# Mutating a nanobody against a Spirochaetales nucleotidyltransferase domain protein

The target was a nucleotidyltransferase domain protein from Spirochaetales. Its site comprised a helix, a strand and the adjoining loops.

Target sequence: MNNIDSIRNELDILTKIIAETIPVEQIYLFGSYAYGIPHKDSDLDLYIVLKDETPIREMEAIEAVGLAIYKKQNHAIDLLVHKKSKFLDRSTGITTIERIVSTKGIKIYG

Starting nanobody: DVQLVESGGGLVQPGGSLRLSCAASGRASSGSLMGWFRQAPGKEREFVVAIGGGIIINDAVSLEGRFTISRDNAKNTVYLQINSLRPEDTAVYYCASNVSTRLRVLPGGIEFDYWGQGTLVTVSS

Predicted structure:
């Protein structure tokens, strides 16, 4: 059993909720469950890529998702959100989290 | 650079009502992710209600809809209306806020970075 198989059902539930809550382009799993060695206290690290054309502010989006997934998860969930153009621009940086997410993350939606 | 000041606590009879206030300043506004928590003597702090991103959530099953959050953006203040008060509602009530595009959601609640000092609510038995 690989790391992601152990949390697949939880990821499916969370992905559905997130996509129903905000205008999502893509969702990535990153961190220990994607390319590390997770332990029982490890976060599920999710990067949410918003559609650029949405009028929703990034702060509003993360707040809405945080509230919508509350008590629907089994793990601590670490959420990040940025619009697609910002995600793509920062993915070209050498030391950005977006570079790591785009190169080592697992796309779970989009 | 975020300050949260709670007020409105006090002694209340069972069945009564109380409105708590949380005045926000600094980088936080009443439009930010805001939440109310409470901590009874000898117990862990527990989530009550939060508002953010156009959504309100609470622990409706255990609270039976008795707790309502609202905001007044002109006064940069968030309120907690507590109705049908019971002795088990006795606790210090805390206002909390987060102002980031990163948020950590725990099985036991949402992780907030900023907290007020709390206001005591006592419901006489």

Residues are numbered sequentially along each chain, not by an antibody scheme. Every structure and effect described here was computed by prediction, not measured.

Initially, the nanobody's CDR3 residues Thr101, Leu103 and Val105 formed backbone hydrogen bonds with Val81, Leu79 and Ile77 of the target strand. Binder Leu33, Phe47, Ile55 and Ile57 covered the patch around target Leu67 and Tyr70. Each variant was made from, and compared with, the best design so far, called the parent.

1. Val99Gly removed a CDR3 side chain that grazed target Met59. The mutation was predicted to strengthen binding, and this variant became the parent. Gly99 stayed near Met59, while binder Asn98 gained packing and a hydrogen bond with target Glu63. Glycine's flexibility may have let its neighbour settle against the helix.

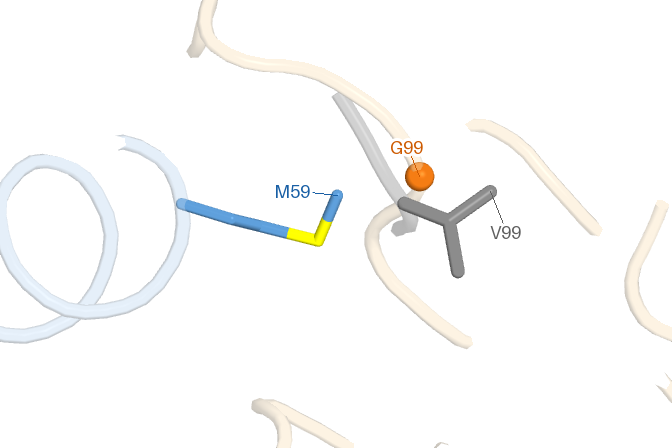
Val99Gly beside target Met59, with the old side chain gray, the new residue orange and target residues blue. Only one of the repeated predictions is pictured each time, with dashes for its possible hydrogen bonds; the discussion ignores those that don't recur across predictions.

2. Gly52Ala + Ser100Asp changed a CDR2 glycine near target Leu67 and a CDR3 serine near target Met59 and Ile62. The variant was a far poorer predicted binder and could not be placed reliably. Aspartate may have suited this acidic helix badly, but neither mutation was isolated.

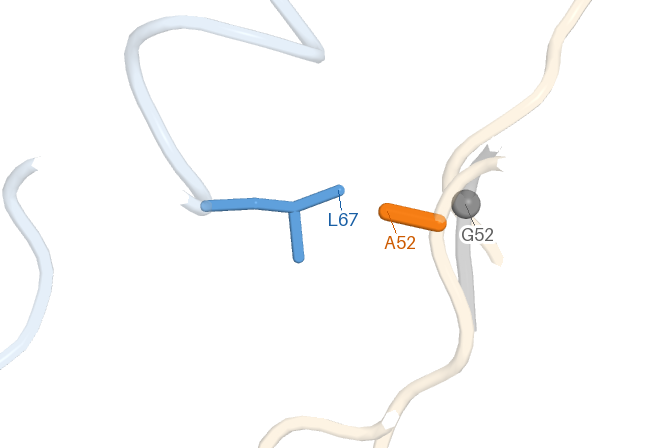
Gly52Ala near target Leu67, with the variant laid onto the parent's pose.

3. Leu33Phe + Ser100Asn enlarged the same serine and a CDR1 leucine that lay against target Glu63 and Leu67, its backbone bonded to Glu63. Predicted binding weakened sharply. No trustworthy complex emerged, so crowding against the helix was only a possible explanation.

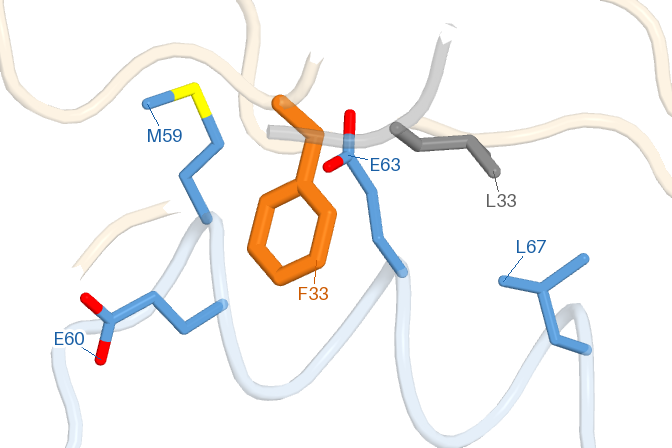
Leu33Phe with target Met59, Glu60, Glu63 and Leu67.

4. Thr101Ile replaced a CDR3 threonine that rested against target Glu58 and Val81 and paired with the Val81 backbone. The result was a much poorer predicted binder. Isoleucine kept the backbone bond but leaned on target Met59 and His82 instead, a shift that did not readily explain so large a loss.

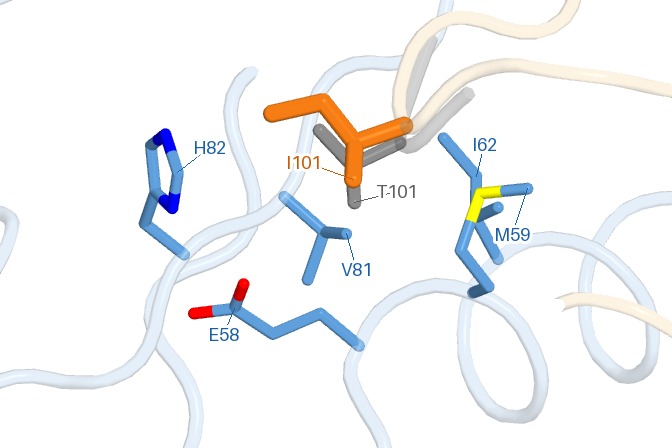
Thr101Ile among target Glu58, Met59, Val81 and His82.

5. Gly52Thr + Gly109Leu added side chains where CDR2 skimmed target Leu67 and CDR3 skimmed target Tyr70. The pair was predicted to weaken binding. Thr52 brushed target Glu60 and Glu63, and Leu109 remained marginal. Despite gains elsewhere, binder Ile55 lost its packing against target Leu67, Ile57 its packing against Tyr70, and Asn98 its bond to Glu63, suggesting a less favorable seating.

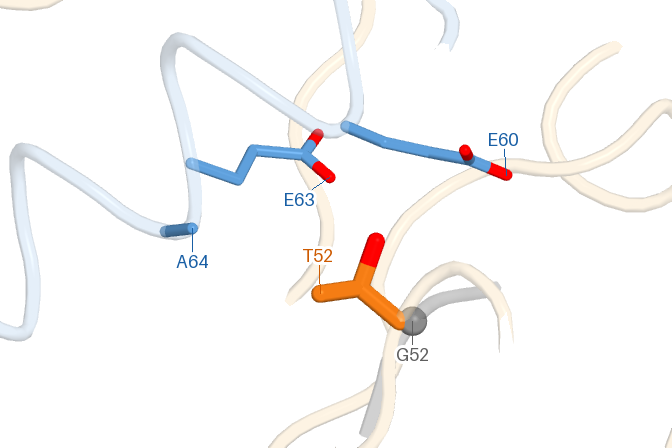
Gly52Thr near target Glu60, Glu63 and Ala64, with the parent laid onto the new pose.

6. Thr101His + Arg102Tyr altered the threonine at target Glu58 and Val81, and a CDR3 arginine that formed a salt bridge with target Asp78 and lay across Leu80. Predicted binding fell steeply, leaving the pose uncertain. Tyrosine could not supply the positive charge, though either ring might also have fitted poorly.

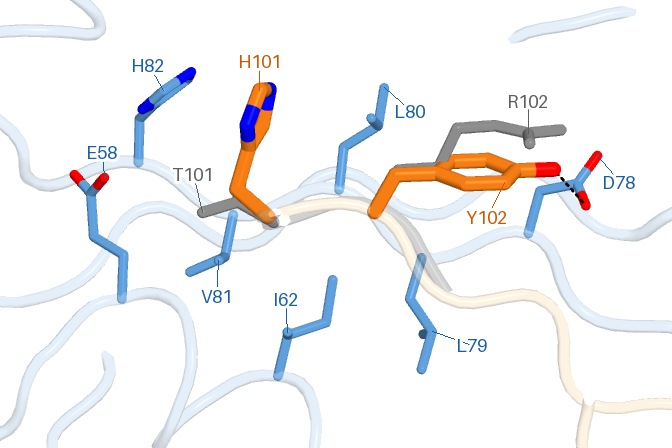
Thr101His + Arg102Tyr with target Glu58, Asp78, Leu80 and Val81.

7. Ser100Thr added a methyl group to the CDR3 serine lightly touching target Met59 and Ile62. This gave a poorer predicted binder. Threonine kept those light contacts and binder Pro107 reached target His75, but binder Asn98 lost its packing and bond with Glu63. The branched side chain may have displaced the nearby loop.

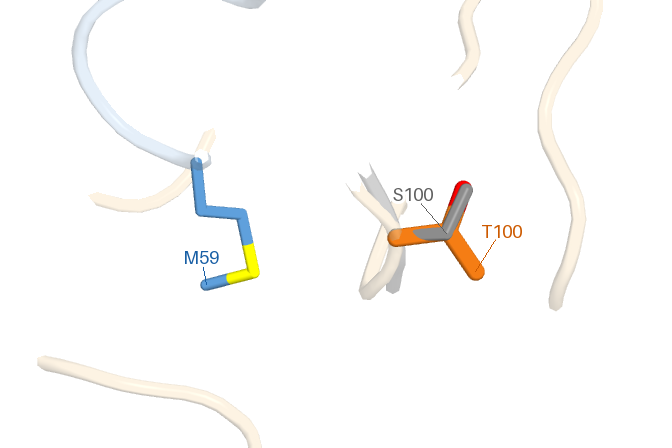
Ser100Thr beside target Met59.

8. Gly31Tyr + Leu103Asn changed a CDR1 glycine near target Glu63 and a CDR3 leucine that contacted target Ile62 while pairing with the Leu79 backbone. Binding was predicted to weaken greatly, and no dependable pose was found. A polar amide probably suited that hydrophobic spot poorly, although the tyrosine could have contributed.

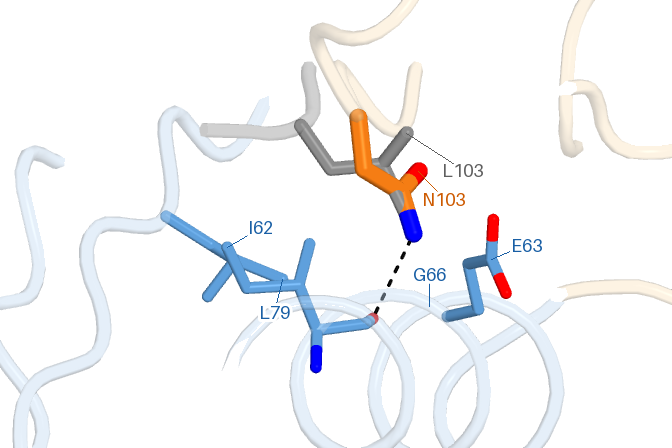
Leu103Asn with target Ile62, Glu63, Gly66 and Leu79.

9. Thr101Asp put a negative charge where threonine met target Glu58 and Val81. It made a far poorer predicted binder. Aspartate lost the Val81 backbone bond and only grazed target Met59, Ile62 and Leu80. Repulsion from Glu58, or the cost of burying a charge, may have loosened the strand pairing.

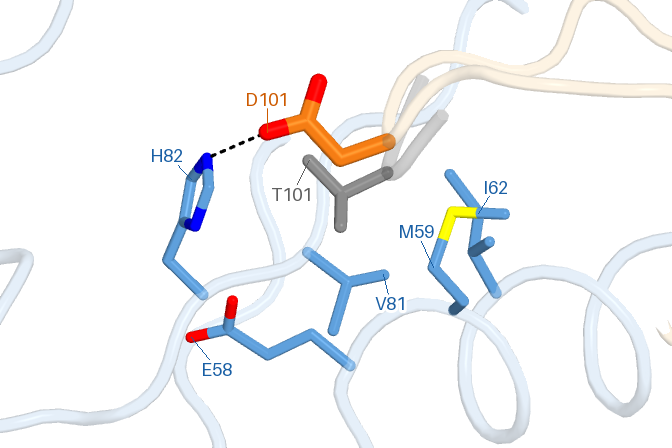
Thr101Asp among target Glu58, Met59, Ile62 and Val81.

10. Leu33Phe, now alone, replaced the CDR1 leucine against target Glu63 and Leu67. Predicted binding weakened. The ring kept those contacts and added target Ala64, yet binder Ile55 and Ile57 lost packing against Leu67 and Tyr70 respectively, and Asn98 lost its Glu63 bond. The extra bulk apparently came at its neighbours' expense.

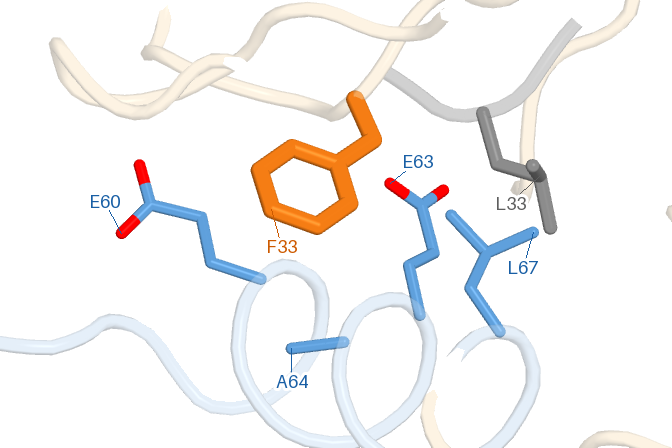
Leu33Phe with target Glu60, Glu63, Ala64 and Leu67.

11. Ser100Val + Pro107Asp changed the serine near target Met59 and Ile62 and a CDR3 proline skirting target Tyr70, Lys71, Gln73 and Ala76. The variant was a much poorer predicted binder, with no reliable placement. Branching at position 100 or losing proline's rigidity could have distorted CDR3.

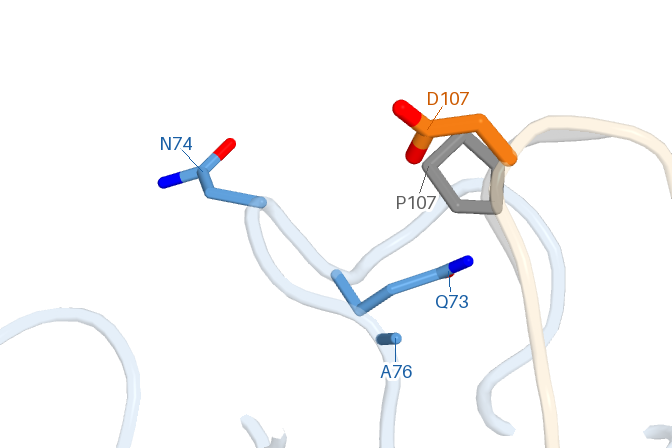
Pro107Asp near target Gln73, Asn74 and Ala76.

12. Val105Leu lengthened a CDR3 valine that nestled against target Ile69 and Tyr70 and paired with the Ile77 backbone. This was predicted to weaken binding severely, and the complex could not be modelled with confidence. Both residues are hydrophobic, so size and shape probably mattered in this space between helix and strand.

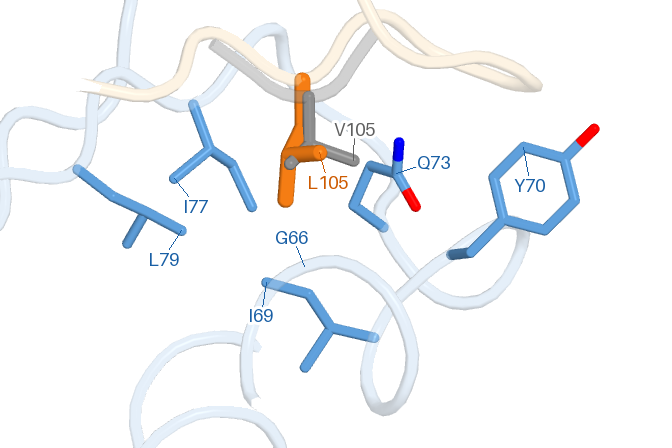
Val105Leu among target Gly66, Ile69, Tyr70 and Ile77.

13. Leu33Ser + Val105Leu combined that mutation, beside target Ile69 and Tyr70, with a small polar replacement for the leucine on target Glu63 and Leu67. Predicted binding was again far weaker than the parent's, and the pose unresolved. Val105Leu alone had sufficed for such a loss, leaving the serine's effect unknown.

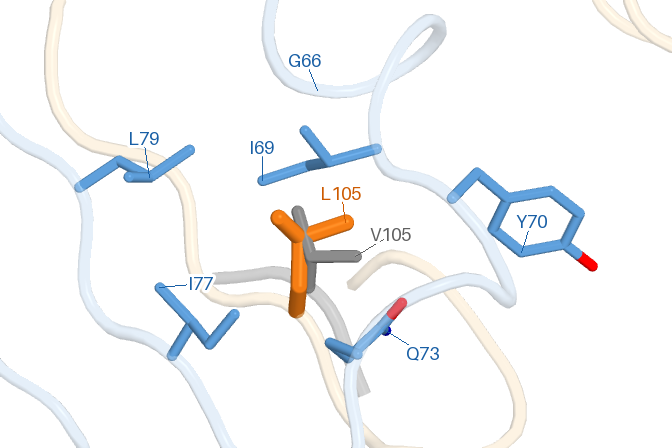
Val105Leu with target Ile69, Tyr70, Gln73 and Leu79.

14. Thr101Ser + Arg104Met trimmed the threonine at target Glu58 and Val81 and replaced the CDR3 arginine salt-bridged to target Asp43. A far poorer predicted binder resulted. Serine retained only the Val81 backbone bond, while methionine touched target Asp43 and Asp78 without complementing their charge. Either loss could have been responsible.

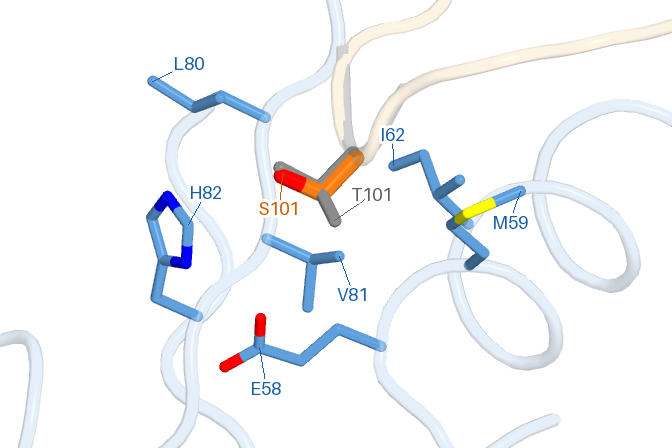
Thr101Ser among target Glu58, Met59, Leu80 and Val81.

15. Ser32Tyr placed a large ring where a CDR1 serine brushed target Glu63. The mutation was predicted to weaken binding greatly. Tyrosine lay against target Met59, and the contacts offered no clear explanation for the decline.

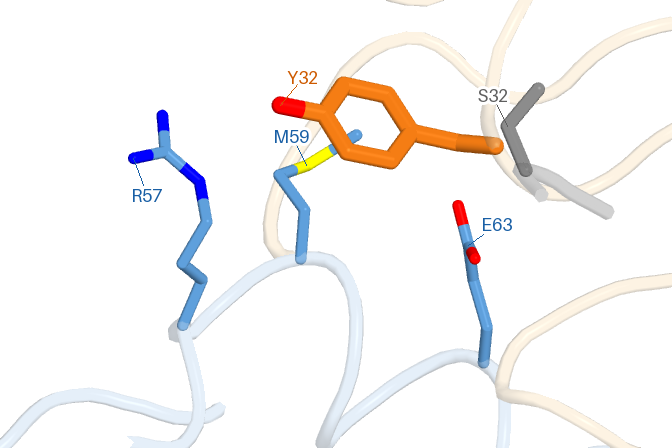
Ser32Tyr with target Arg57, Met59 and Glu63.

16. Thr101Ile + Gly109Thr changed the threonine at target Glu58 and Val81 and the glycine near target Tyr70. The variant was a better predicted binder and became the parent. Ile101 contacted Glu58, Met59 and Val81 and kept its backbone bond. Thr109 only skimmed Tyr70, but the binder's Gly108 backbone gained a hydrogen bond to it, while binder Leu106 lost packing against target Ala76. Since Thr101Ile alone had fared badly, Thr109 may have adjusted the loop to accommodate it, though Gly109Thr was never tried alone.

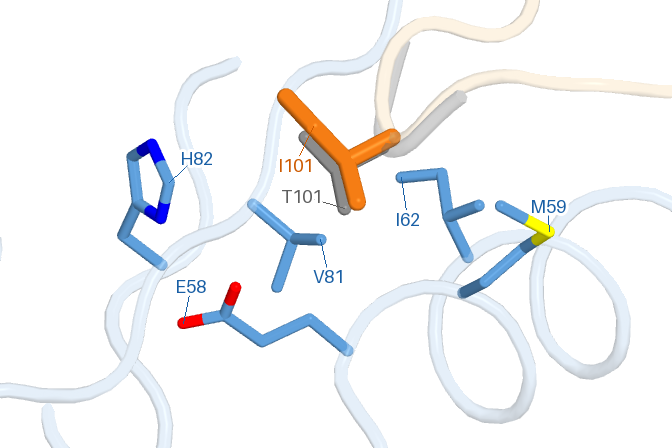
Thr101Ile with target Glu58, Met59, Ile62 and Val81.

17. Ser32Asn + Asn98His changed two residues at target Glu63: the CDR1 serine that grazed it and the CDR3 asparagine that touched and hydrogen-bonded it. Together they were predicted to strengthen binding, and both were carried forward. Asn32 gained a backbone hydrogen bond to Glu63 and His98 preserved the asparagine's contacts, although binder Ile101 drew away from target Glu58. Fuller hydrogen bonding around Glu63 was a plausible cause, but neither mutation could be credited separately.

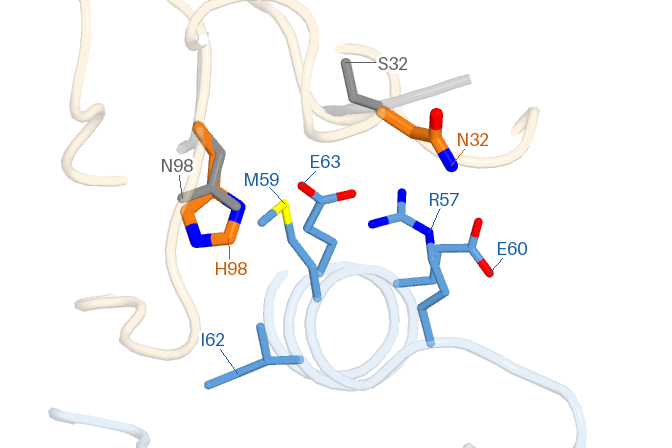
Ser32Asn + Asn98His with target Arg57, Met59, Glu60 and Glu63.

18. Leu33Gly + Leu103Phe removed the side chain covering target Glu63 and Leu67 and enlarged the one against target Ile62. Predicted binding dropped markedly, and the parent was retained. Gly33 kept only its backbone bond to Glu63. Phe103 added packing against target Gly66 and Leu79, but binder Ile101 lost its bond to Val81, and Asn32 its bond to Glu63. The ring may have levered the strands apart, or glycine may have left the helix poorly covered.

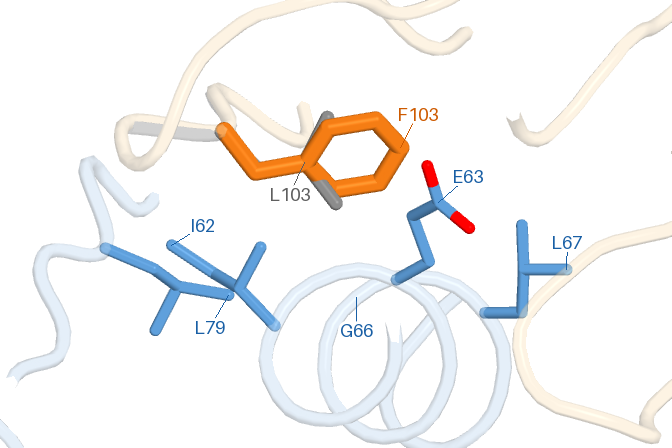
Leu103Phe among target Ile62, Gly66, Leu67 and Leu79.

The best design was variant 17, carrying Ser32Asn + Asn98His + Val99Gly + Thr101Ile + Gly109Thr. It was a far better predicted binder than the starting nanobody, with a confidently modelled interface.

Final nanobody: DVQLVESGGGLVQPGGSLRLSCAASGRASSGNLMGWFRQAPGKEREFVVAIGGGIIINDAVSLEGRFTISRDNAKNTVYLQINSLRPEDTAVYYCASHGSIRLRVLPGTIEFDYWGQGTLVTVSS

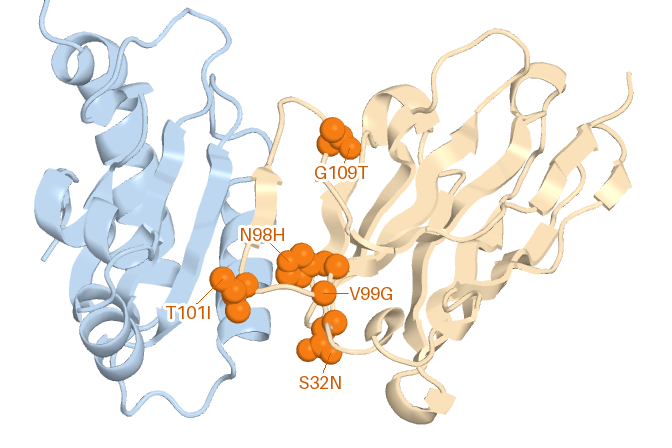
The final complex, with the target pale blue, the binder pale orange and side chains that differ from the start as orange spheres.

The predictions favored a CDR3 paired with the target strand through the backbones of binder positions 101, 103 and 105, with leucine at 103 and compact valine at 105 facing the helix. Between them, Arg102 and Arg104 matched target Asp78 and Asp43. Hydrophobic binder residues at 33, 47, 55 and 57 covered target Leu67 and Tyr70, and binder Asp59 met target Lys71. Several of these were never mutated alone or at all, so their importance was inferred mainly from contacts.

Predicted gains came around that core: hydrogen bonds to target Glu63 from binder positions 32 and 98, glycine at 99, and isoleucine at 101 when accompanied by threonine at 109. The predictions disfavored aromatic rings at 32 or 33, anything tried that was larger than serine at 100, aspartate at 101 and leucine at 105. They also argued against adding contacts at the cost of the strand pairing or the hydrogen bonds to target Glu63.